Client: The target is dinitrogenase iron-molybdenum cofactor biosynthesis protein: MKLAIAKQGETVSEHFGQCEGFMLFVIEGGEIKSEEFVESPEHKPGVIPEFLASVGVTDVIAGGMGGGAVNIFNSKGINVFTGISGPIRAVAEEFAKGNIESSGSICSHTHSH

The starting binder is: NNQQQQEFQQIQFYFNQGQRLYREWLERERRTGRSDPRLDRQINETMYELMYAEPAARARRLLERLQRLLRLAQ

The two are predicted to dock like this:
Amino acid sequence: MKLAIAKQGETVSEHFGQCEGFMLFVIEGGEIKSEEFVESPEHKPGVIPEFLASVGVTDVIAGGMGGGAVNIFNSKGINVFTGISGPIRAVAEEFAKGNIESSGSICSHTHSH
Amino acid sequence: NNQQQQEFQQIQFYFNQGQRLYREWLERERRTGRSDPRLDRQINETMYELMYAEPAARARRLLERLQRLLRLAQ
């Protein structure tokens, strides 16, 4: 599987649409096999879901994501996990162990703009 | 909770309206061959923000901004 974590600094981005880019992890047999940062692509509708699908991403983690985007990722067969915080590598390791669960399919984070 | 579900539904409602208007705008530009690169960028960026928007109040303001930009693009 290939996991994308929305990155802001050294932690999971609280707002998916405002992230710097994505830390991509290839995970096999519960182990991280590679790690790569890719910058966020152009800010046009649909570009990020299409890009992540094109590089084989199967799962996305962020602190929060609006419902419109969640539906688009799901339509491309990409699972979305929200309500997640913490250092990116630690979160990826917990995901590889099967220990990451979304707090819900509804955007439930409380960070305001 | 129920309040969070209602907010999610409101965000989706605003997004769906914006998506419809955005697709109509793309078709109009394809059909007419007209473009304004500066206005095009503002429309694309507003729709991008709306796609990921939370909370519902922000999604509503972004939809209203999109509508205004699209009137300028006519």
């Amino acid at each position: 599987m290939k996991l994308a974590i929305a990155k802001q600094g050294e932690t999971v981005s609280e707002h998916f649409g405002q992230c710097e880019g994505f830390m991509l992890f290839v995970i096999e047999g519960g182990e991280i096999k590679s790690e790569e940062f890719v910058e966020s692509p152009e800010h046009k509708p649909g570009v990020i879901p299409e890009f992540l699908a094109s590089v084989g991403v199967t799962d996305v983690i962020a602190g929060g994501m609006g419902g419109g985007a969640v539906n688009i990722f799901n339509s491309k067969g990409i699972n979305v996990f929200t309500g997640i915080s913490g250092p990116i590598r630690a979160v990826a390791e917990e995901f590889a162990k099967g220990n990451i669960e979304s707090s819900g399919s509804i955007c439930s984070h409380t960070h305001s703009h | 909770n129920n309040q969070q579900q209602q907010e999610f539904q409101q965000i989706q409602f605003y997004f769906n309206q914006g998506q419809r208007l955005y697709r109509e705008w793309l078709e109009r530009e394809r059909r007419t061959g007209r473009s304004d690169p500066r206005l095009d960028r503002q429309i694309n960026e507003t729709m991008y923000e709306l796609m990921y928007a939370e909370p519902a109040a922000r999604a509503r303001r972004l939809l209203e901004r999109l509508q205004r930009l699209l009137r300028l693009a006519q």

Consultant: Every structure and outcome here is a computed prediction, untested by experiment.

Client: What happens with glutamate in place of the binder's Ile11?

Consultant: The mutant scores far above the starting binder and becomes the working design. Ile11, in the first helix, only grazes target Gly67, whereas Glu11 hydrogen-bonds to that glycine's backbone. Binder Gln12 also settles against target Asn71. Glycine leaves its backbone accessible, so a hydrogen-bond acceptor probably suits this spot better than a hydrocarbon does.

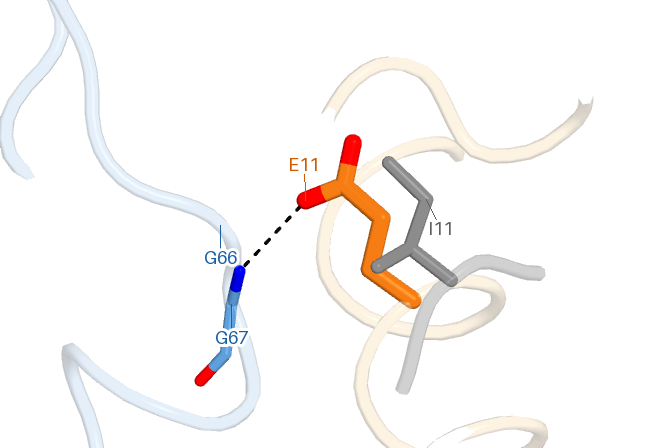
Glutamate in place of Ile11 near target Gly66 and Gly67, with the old side chain gray, the new one orange and target residues blue. The close-ups each come from a single predicted structure, whose polar contacts are dashed; the discussion ignores those that don't recur across predictions.

Client: And glutamate in place of Gln9, with isoleucine in place of Met51?

Consultant: This pair scores above the working design, and both edits are kept. Position 9 has no lasting target contact either way. In the second helix, Ile51 retains methionine's contacts with target Pro45, Ala69 and Ile72, including the backbone hydrogen bond to Ala69, but gives up Gly46 and Pro49. Binder Tyr48 gains a hydrogen bond to target His43 and contact with Pro45. The shorter, stiffer isoleucine may help seat the helix, though neither edit is tested alone.

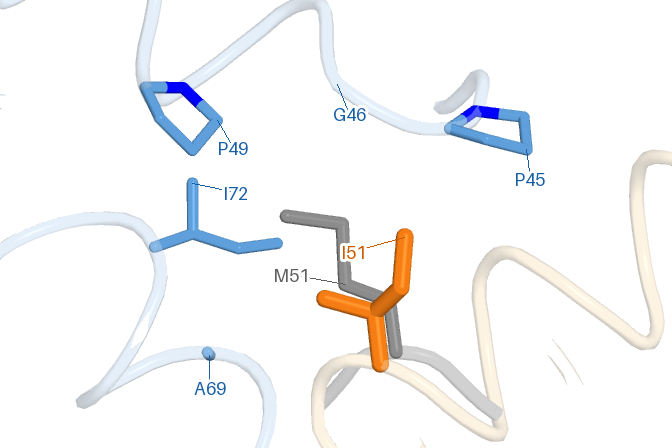
Isoleucine in place of Met51, with target Pro45, Gly46, Pro49, Ala69 and Ile72.

Client: What about lysine in place of Tyr22 and tyrosine in place of Asn44?

Consultant: That scores far below the working design. Beforehand, Tyr22 rests against target Pro45 and Asn44 just reaches it. The mutant has no reliably predicted placement, so its contacts cannot be read. Losing a ring beside the proline could matter, as could crowding from the new tyrosine.

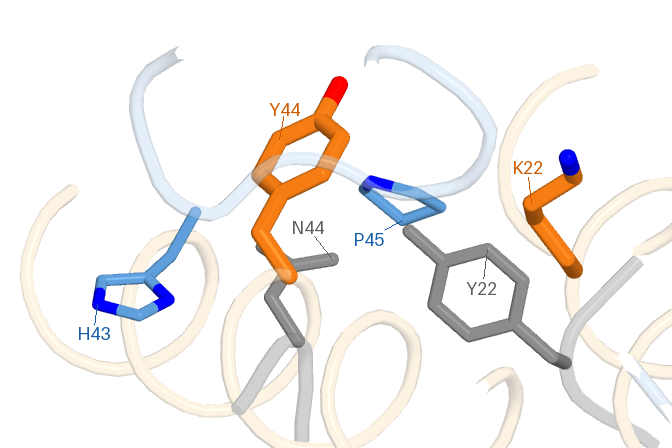
Lysine in place of Tyr22 and tyrosine in place of Asn44, with target His43 and Pro45.

Client: How does serine in place of Phe15 fare, with asparagine in place of Ala53?

Consultant: It scores far below the working design. Phe15, in the first helix, covers target Gly68 and Ile72, while serine only brushes Gly68. Loop position 53 stays at the edge of target Gly66 and Gly67. New contacts appear elsewhere, but binder Tyr48 loses its hydrogen bond to target His43 and its contact with Pro45. Lost hydrophobic cover is a plausible cause, although the edits are not separated.

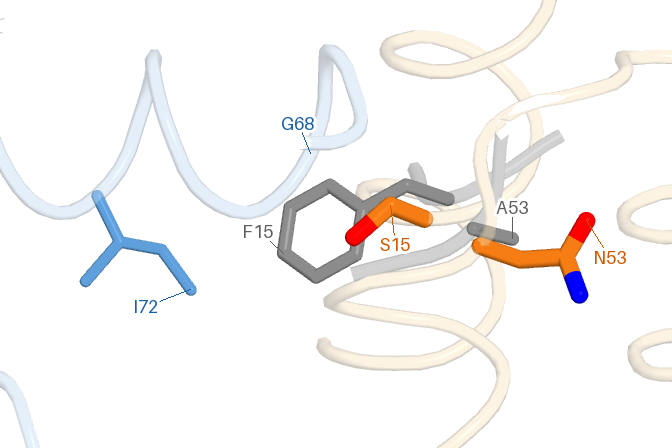
Serine in place of Phe15 and asparagine in place of Ala53, with target Gly68 and Ile72.

Client: What does histidine in place of Glu11 do?

Consultant: The mutant scores far below the working design. Histidine lies against target Gly66 and Gly67 and hydrogen-bonds to the backbones of Gly67 and Gly68. However, binder Tyr48 loses its bond to target His43 and contact with Pro45, and binder Ile51 leaves target Ile72. The ring may win local contacts at the expense of the wider fit.

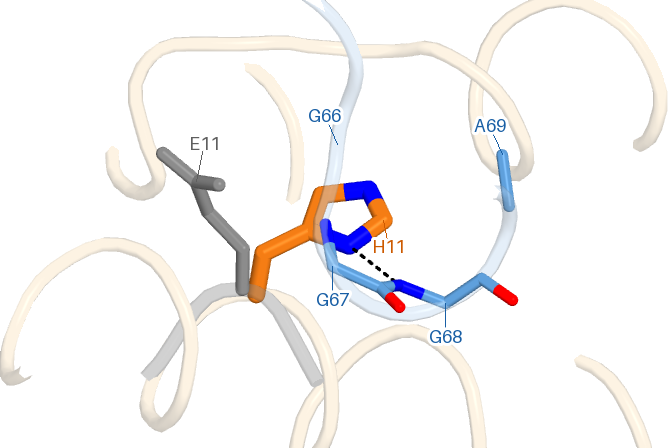
Histidine in place of Glu11, with target Gly66, Gly67, Gly68 and Ala69.

Client: And glutamine in place of Asn16?

Consultant: It scores level with the working design, so Asn16 stays. Asparagine has no regular partner on the target, and the longer glutamine only skims target Asn71, apparently too lightly to matter.

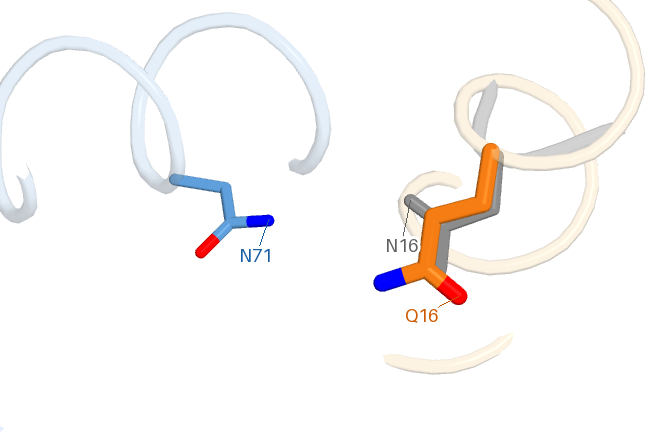
Glutamine in place of Asn16, with target Asn71.

Client: What about aspartate in place of Asn44?

Consultant: This mutant scores about the same as the working design and is set aside. Aspartate, in the second helix, turns a glancing touch on target Pro45 into closer packing, with no evident benefit.

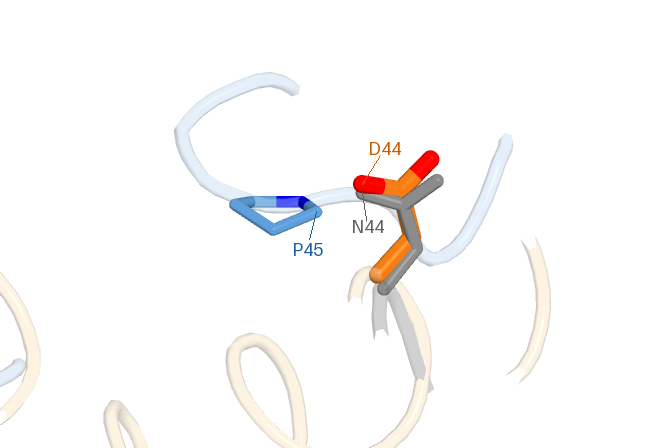
Aspartate in place of Asn44, with target Pro45.

Client: And proline in place of Ala56?

Consultant: The mutant and the working design score much alike, and alanine remains. Neither residue, in the binder's third helix, keeps any contact with the target.

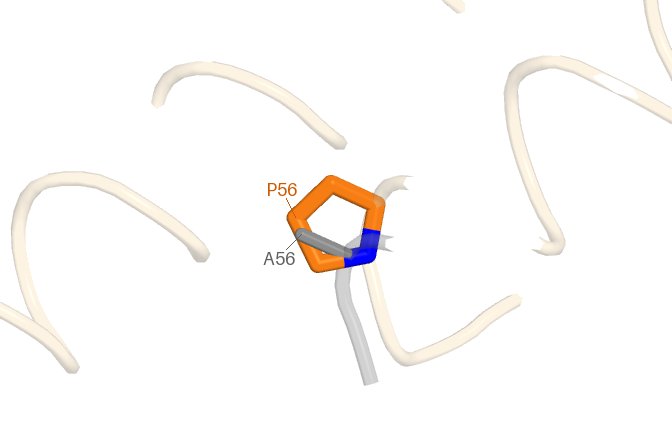
Proline in place of Ala56, with no target residue near enough to draw.

Client: What comes of isoleucine in place of Gln5 and tyrosine in place of Gln12?

Consultant: Together they score on a par with the working design, and neither is kept. Position 5 loses its faint contact with target Ser105 and Ser108. Tyr12 still leans on target Asn71, but lacks glutamine's hydrogen bond to it and its contact with Gly67. The contacts do not explain why these losses are tolerated.

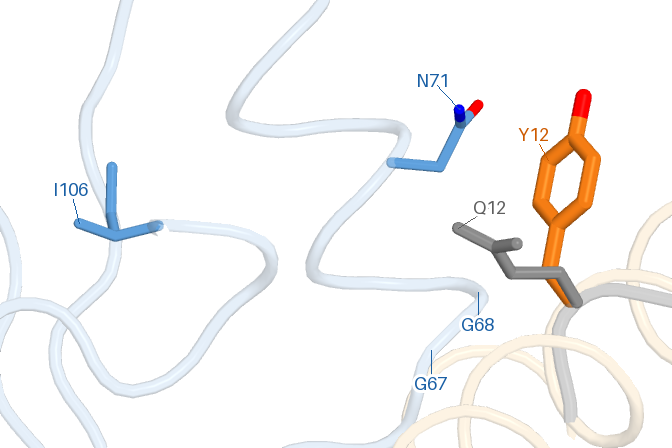
Tyrosine in place of Gln12, with target Gly67, Gly68, Asn71 and Ile106.

Client: How about leucine in place of Phe8, with aspartate in place of Asn44?

Consultant: That scores above the working design, so both edits carry forward. Leu8, in the first helix, keeps phenylalanine's contacts with target Gly67 and Val70 and drops Ile106. Binder Asp44 now forms a salt bridge with target Lys44, where asparagine only grazes Pro45. Aspartate alone gives neither that bridge nor a gain, so the benefit probably comes from the smaller leucine or from the combination.

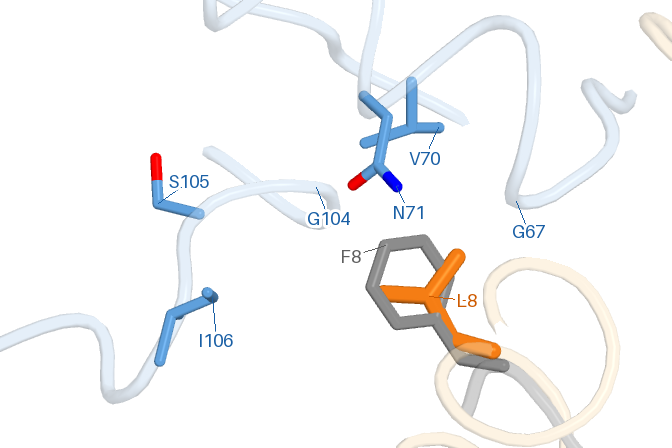
Leucine in place of Phe8, with target residues including Gly67, Val70 and Ile106.

Client: And glutamine in place of Tyr22, with glutamate in place of Tyr52?

Consultant: This mutant scores far below the working design. Gln22 loses hold of target Pro45. Tyr52, in the second helix, fits against target Phe16, Gly17 and Ala69 and shares a backbone hydrogen bond with Gly66, while glutamate makes only glancing contacts. Despite new hydrogen bonds elsewhere, binder Tyr48 loses its bond to target Gly17. One or both rings probably supply packing that flexible polar side chains cannot replace.

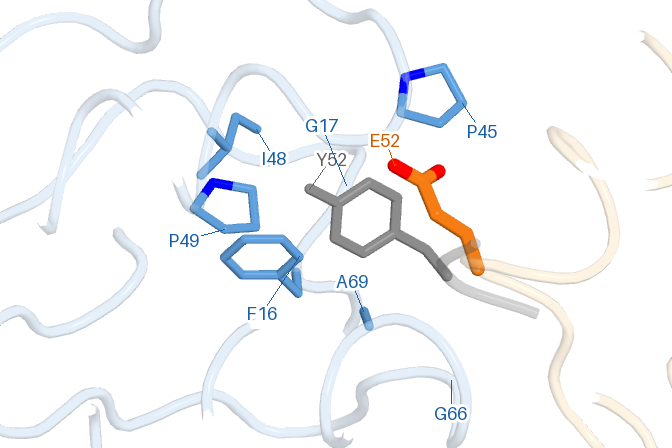
Glutamate in place of Tyr52, with target residues including Phe16, Gly17, Gly66 and Ala69.

Client: What happens with tyrosine in place of Glu11 and aspartate in place of Glu54?

Consultant: The pair scores far below the working design, with no dependable arrangement of the complex. Before the edits, Glu11 bonds to the backbone of target Gly67, while Glu54, in the binder's loop, lies along target Gly64 and Met65 and bonds to the Met65 backbone. Tyrosine may be too bulky, aspartate too short, or both.

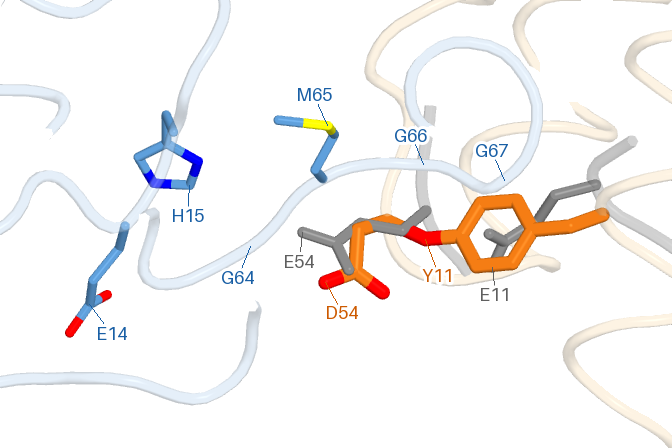
Tyrosine in place of Glu11 and aspartate in place of Glu54, with target Glu14, His15 and Gly64 through Gly67.

Client: What about leucine in place of Tyr48?

Consultant: Leucine scores below the working design. It preserves this second-helix position's packing against target His43, Lys44 and Pro45, but loses Gly17 and Ile48, including the hydrogen bond to the Gly17 backbone. Tyrosine's length and hydroxyl seem to let it span two target loops.

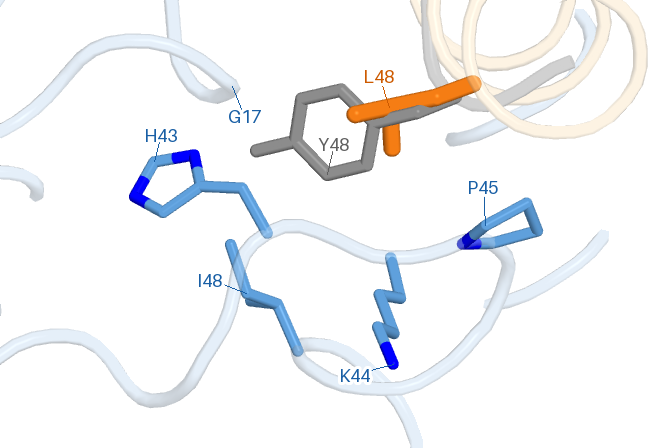
Leucine in place of Tyr48, with target Gly17, His43, Lys44, Pro45 and Ile48.

Client: And isoleucine in place of Glu11?

Consultant: Restoring the original residue scores far below the working design. The hydrogen bond to target Gly67 gives way to light touches on Gly67 and Gly68, and binder Glu54 loses its hold on target Met65. This supports the idea that glutamate helps position the binder along the glycine-rich stretch.

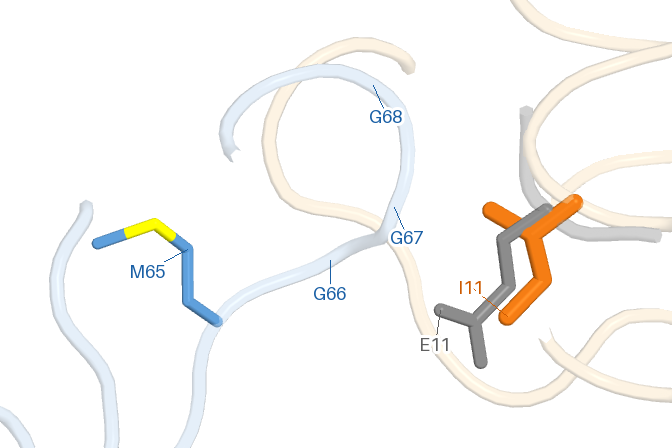
Isoleucine in place of Glu11, with target Met65, Gly66, Gly67 and Gly68.

Client: How do phenylalanine in place of Tyr48 and valine in place of Ile51 fare?

Consultant: They score far below the working design. Without the hydroxyl, Phe48 loses the bond to target Gly17 and the packing against Gly17 and Pro45. Val51 keeps its contact and backbone bond with target Ala69, but no longer reaches Pro45 or Ile72. Each edit removes very little, and either or both could account for the drop.

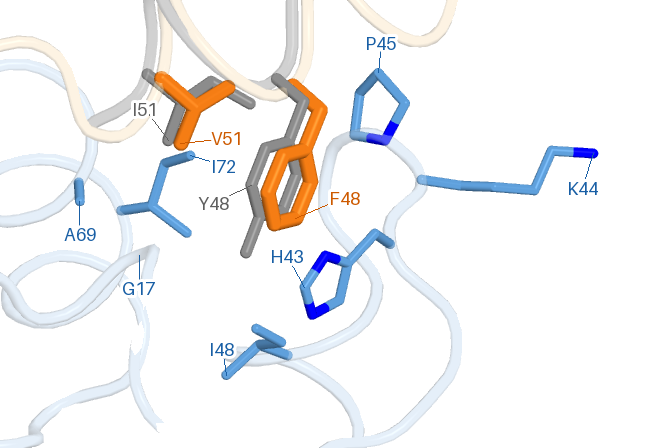
Phenylalanine in place of Tyr48 and valine in place of Ile51, with target residues including Gly17, Pro45, Ala69 and Ile72.

Client: What about glutamate in place of both Gln12 and Ala53?

Consultant: That mutant scores far below the working design. Glu12 stays against target Gly67 and Asn71 but loses the hydrogen bond to Asn71. Glu53 gains one to target Gln18, whereas alanine only skirts Gly66 and Gly67, and binder Glu54 stops packing against target Met65. Extra negative charge beside binder Glu11 and Glu54 may be unfavorable, but the contacts do not fully explain so large a fall.

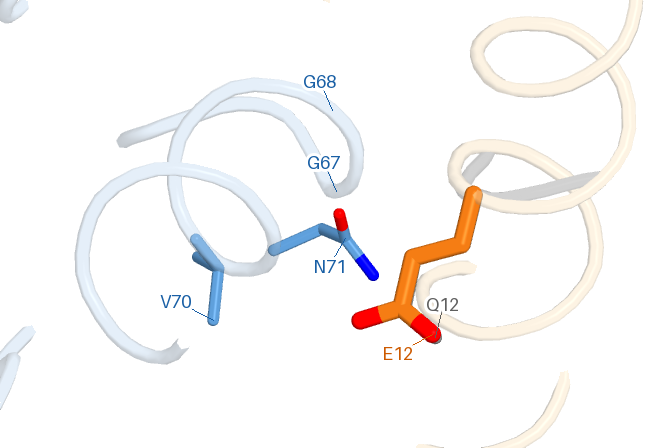
Glutamate in place of Gln12, with target Gly67, Gly68, Val70 and Asn71.

Client: And tryptophan in place of Phe15, with alanine in place of Leu72?

Consultant: The result scores below the working design. Trp15 covers target Gly68 and Ile72 as phenylalanine does, though binder Tyr48 slips off target Pro45. Binder position 72, in the third helix, has no lasting target contact either way. The larger ring could shift the fit, or alanine could weaken the binder's own packing.

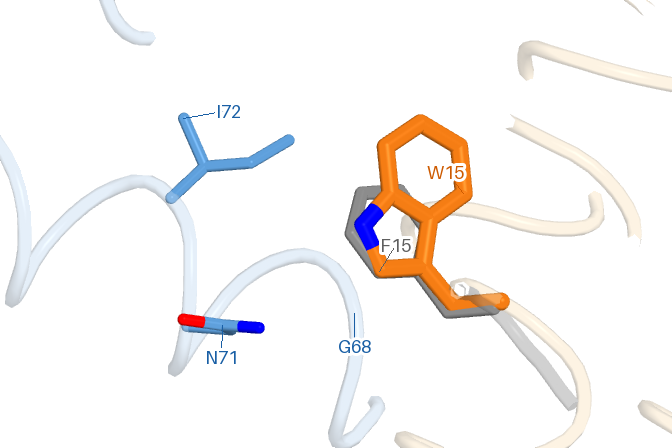
Tryptophan in place of Phe15, with target Gly68, Asn71 and Ile72.

Client: Which design comes out best overall?

Consultant: The working design with Leu8, Glu9, Glu11, Asp44 and Ile51. It scores far above the start and has a confidently predicted interface. Its sequence is: NNQQQQELEQEQFYFNQGQRLYREWLERERRTGRSDPRLDRQIDETMYELIYAEPAARARRLLERLQRLLRLAQ

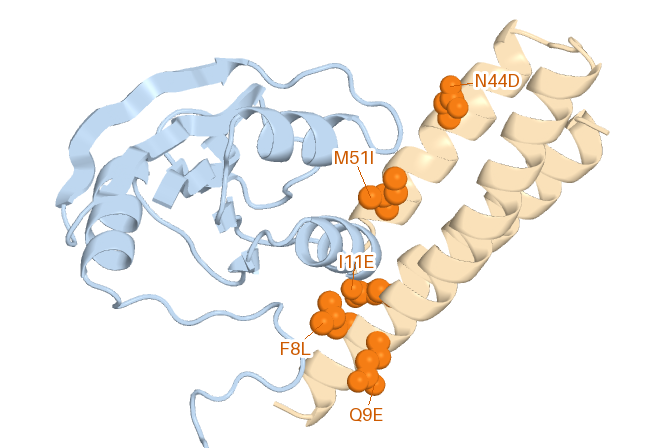
The final complex, with the target pale blue, the binder pale orange and side chains that differ from the start as orange spheres.

Client: So what does this target want from a binder?

Consultant: The predictions favor hydrogen bonds to accessible target backbone, surrounded by closely fitted packing. The clearest preference is glutamate at binder position 11, bonding to target Gly67. Position 48 favors tyrosine, which reaches target Gly17 while resting on the loop from His43 to Pro45. Binder Glu54 adds a bond to target Met65.

The evidence for that bond and for the surrounding packing comes from paired edits, so it is less certain. It favors binder Leu8 against target Val70, Phe15 over target Gly68 and Ile72, and Ile51 between target Pro45, Ala69 and Ile72. It also favors aromatic rings at binder positions 22 and 52, against target Pro45 and Phe16 respectively. Binder Gln12 offers target Asn71 a neutral amide and binder Asp44 pairs with target Lys44, though neither is shown to be essential.

The predictions weigh against isoleucine or a ring at position 11, against trimming the side chains at 48 and 51, against trading interface aromatics for small or flexible polar residues, and against adding acids at 12 and 53 together.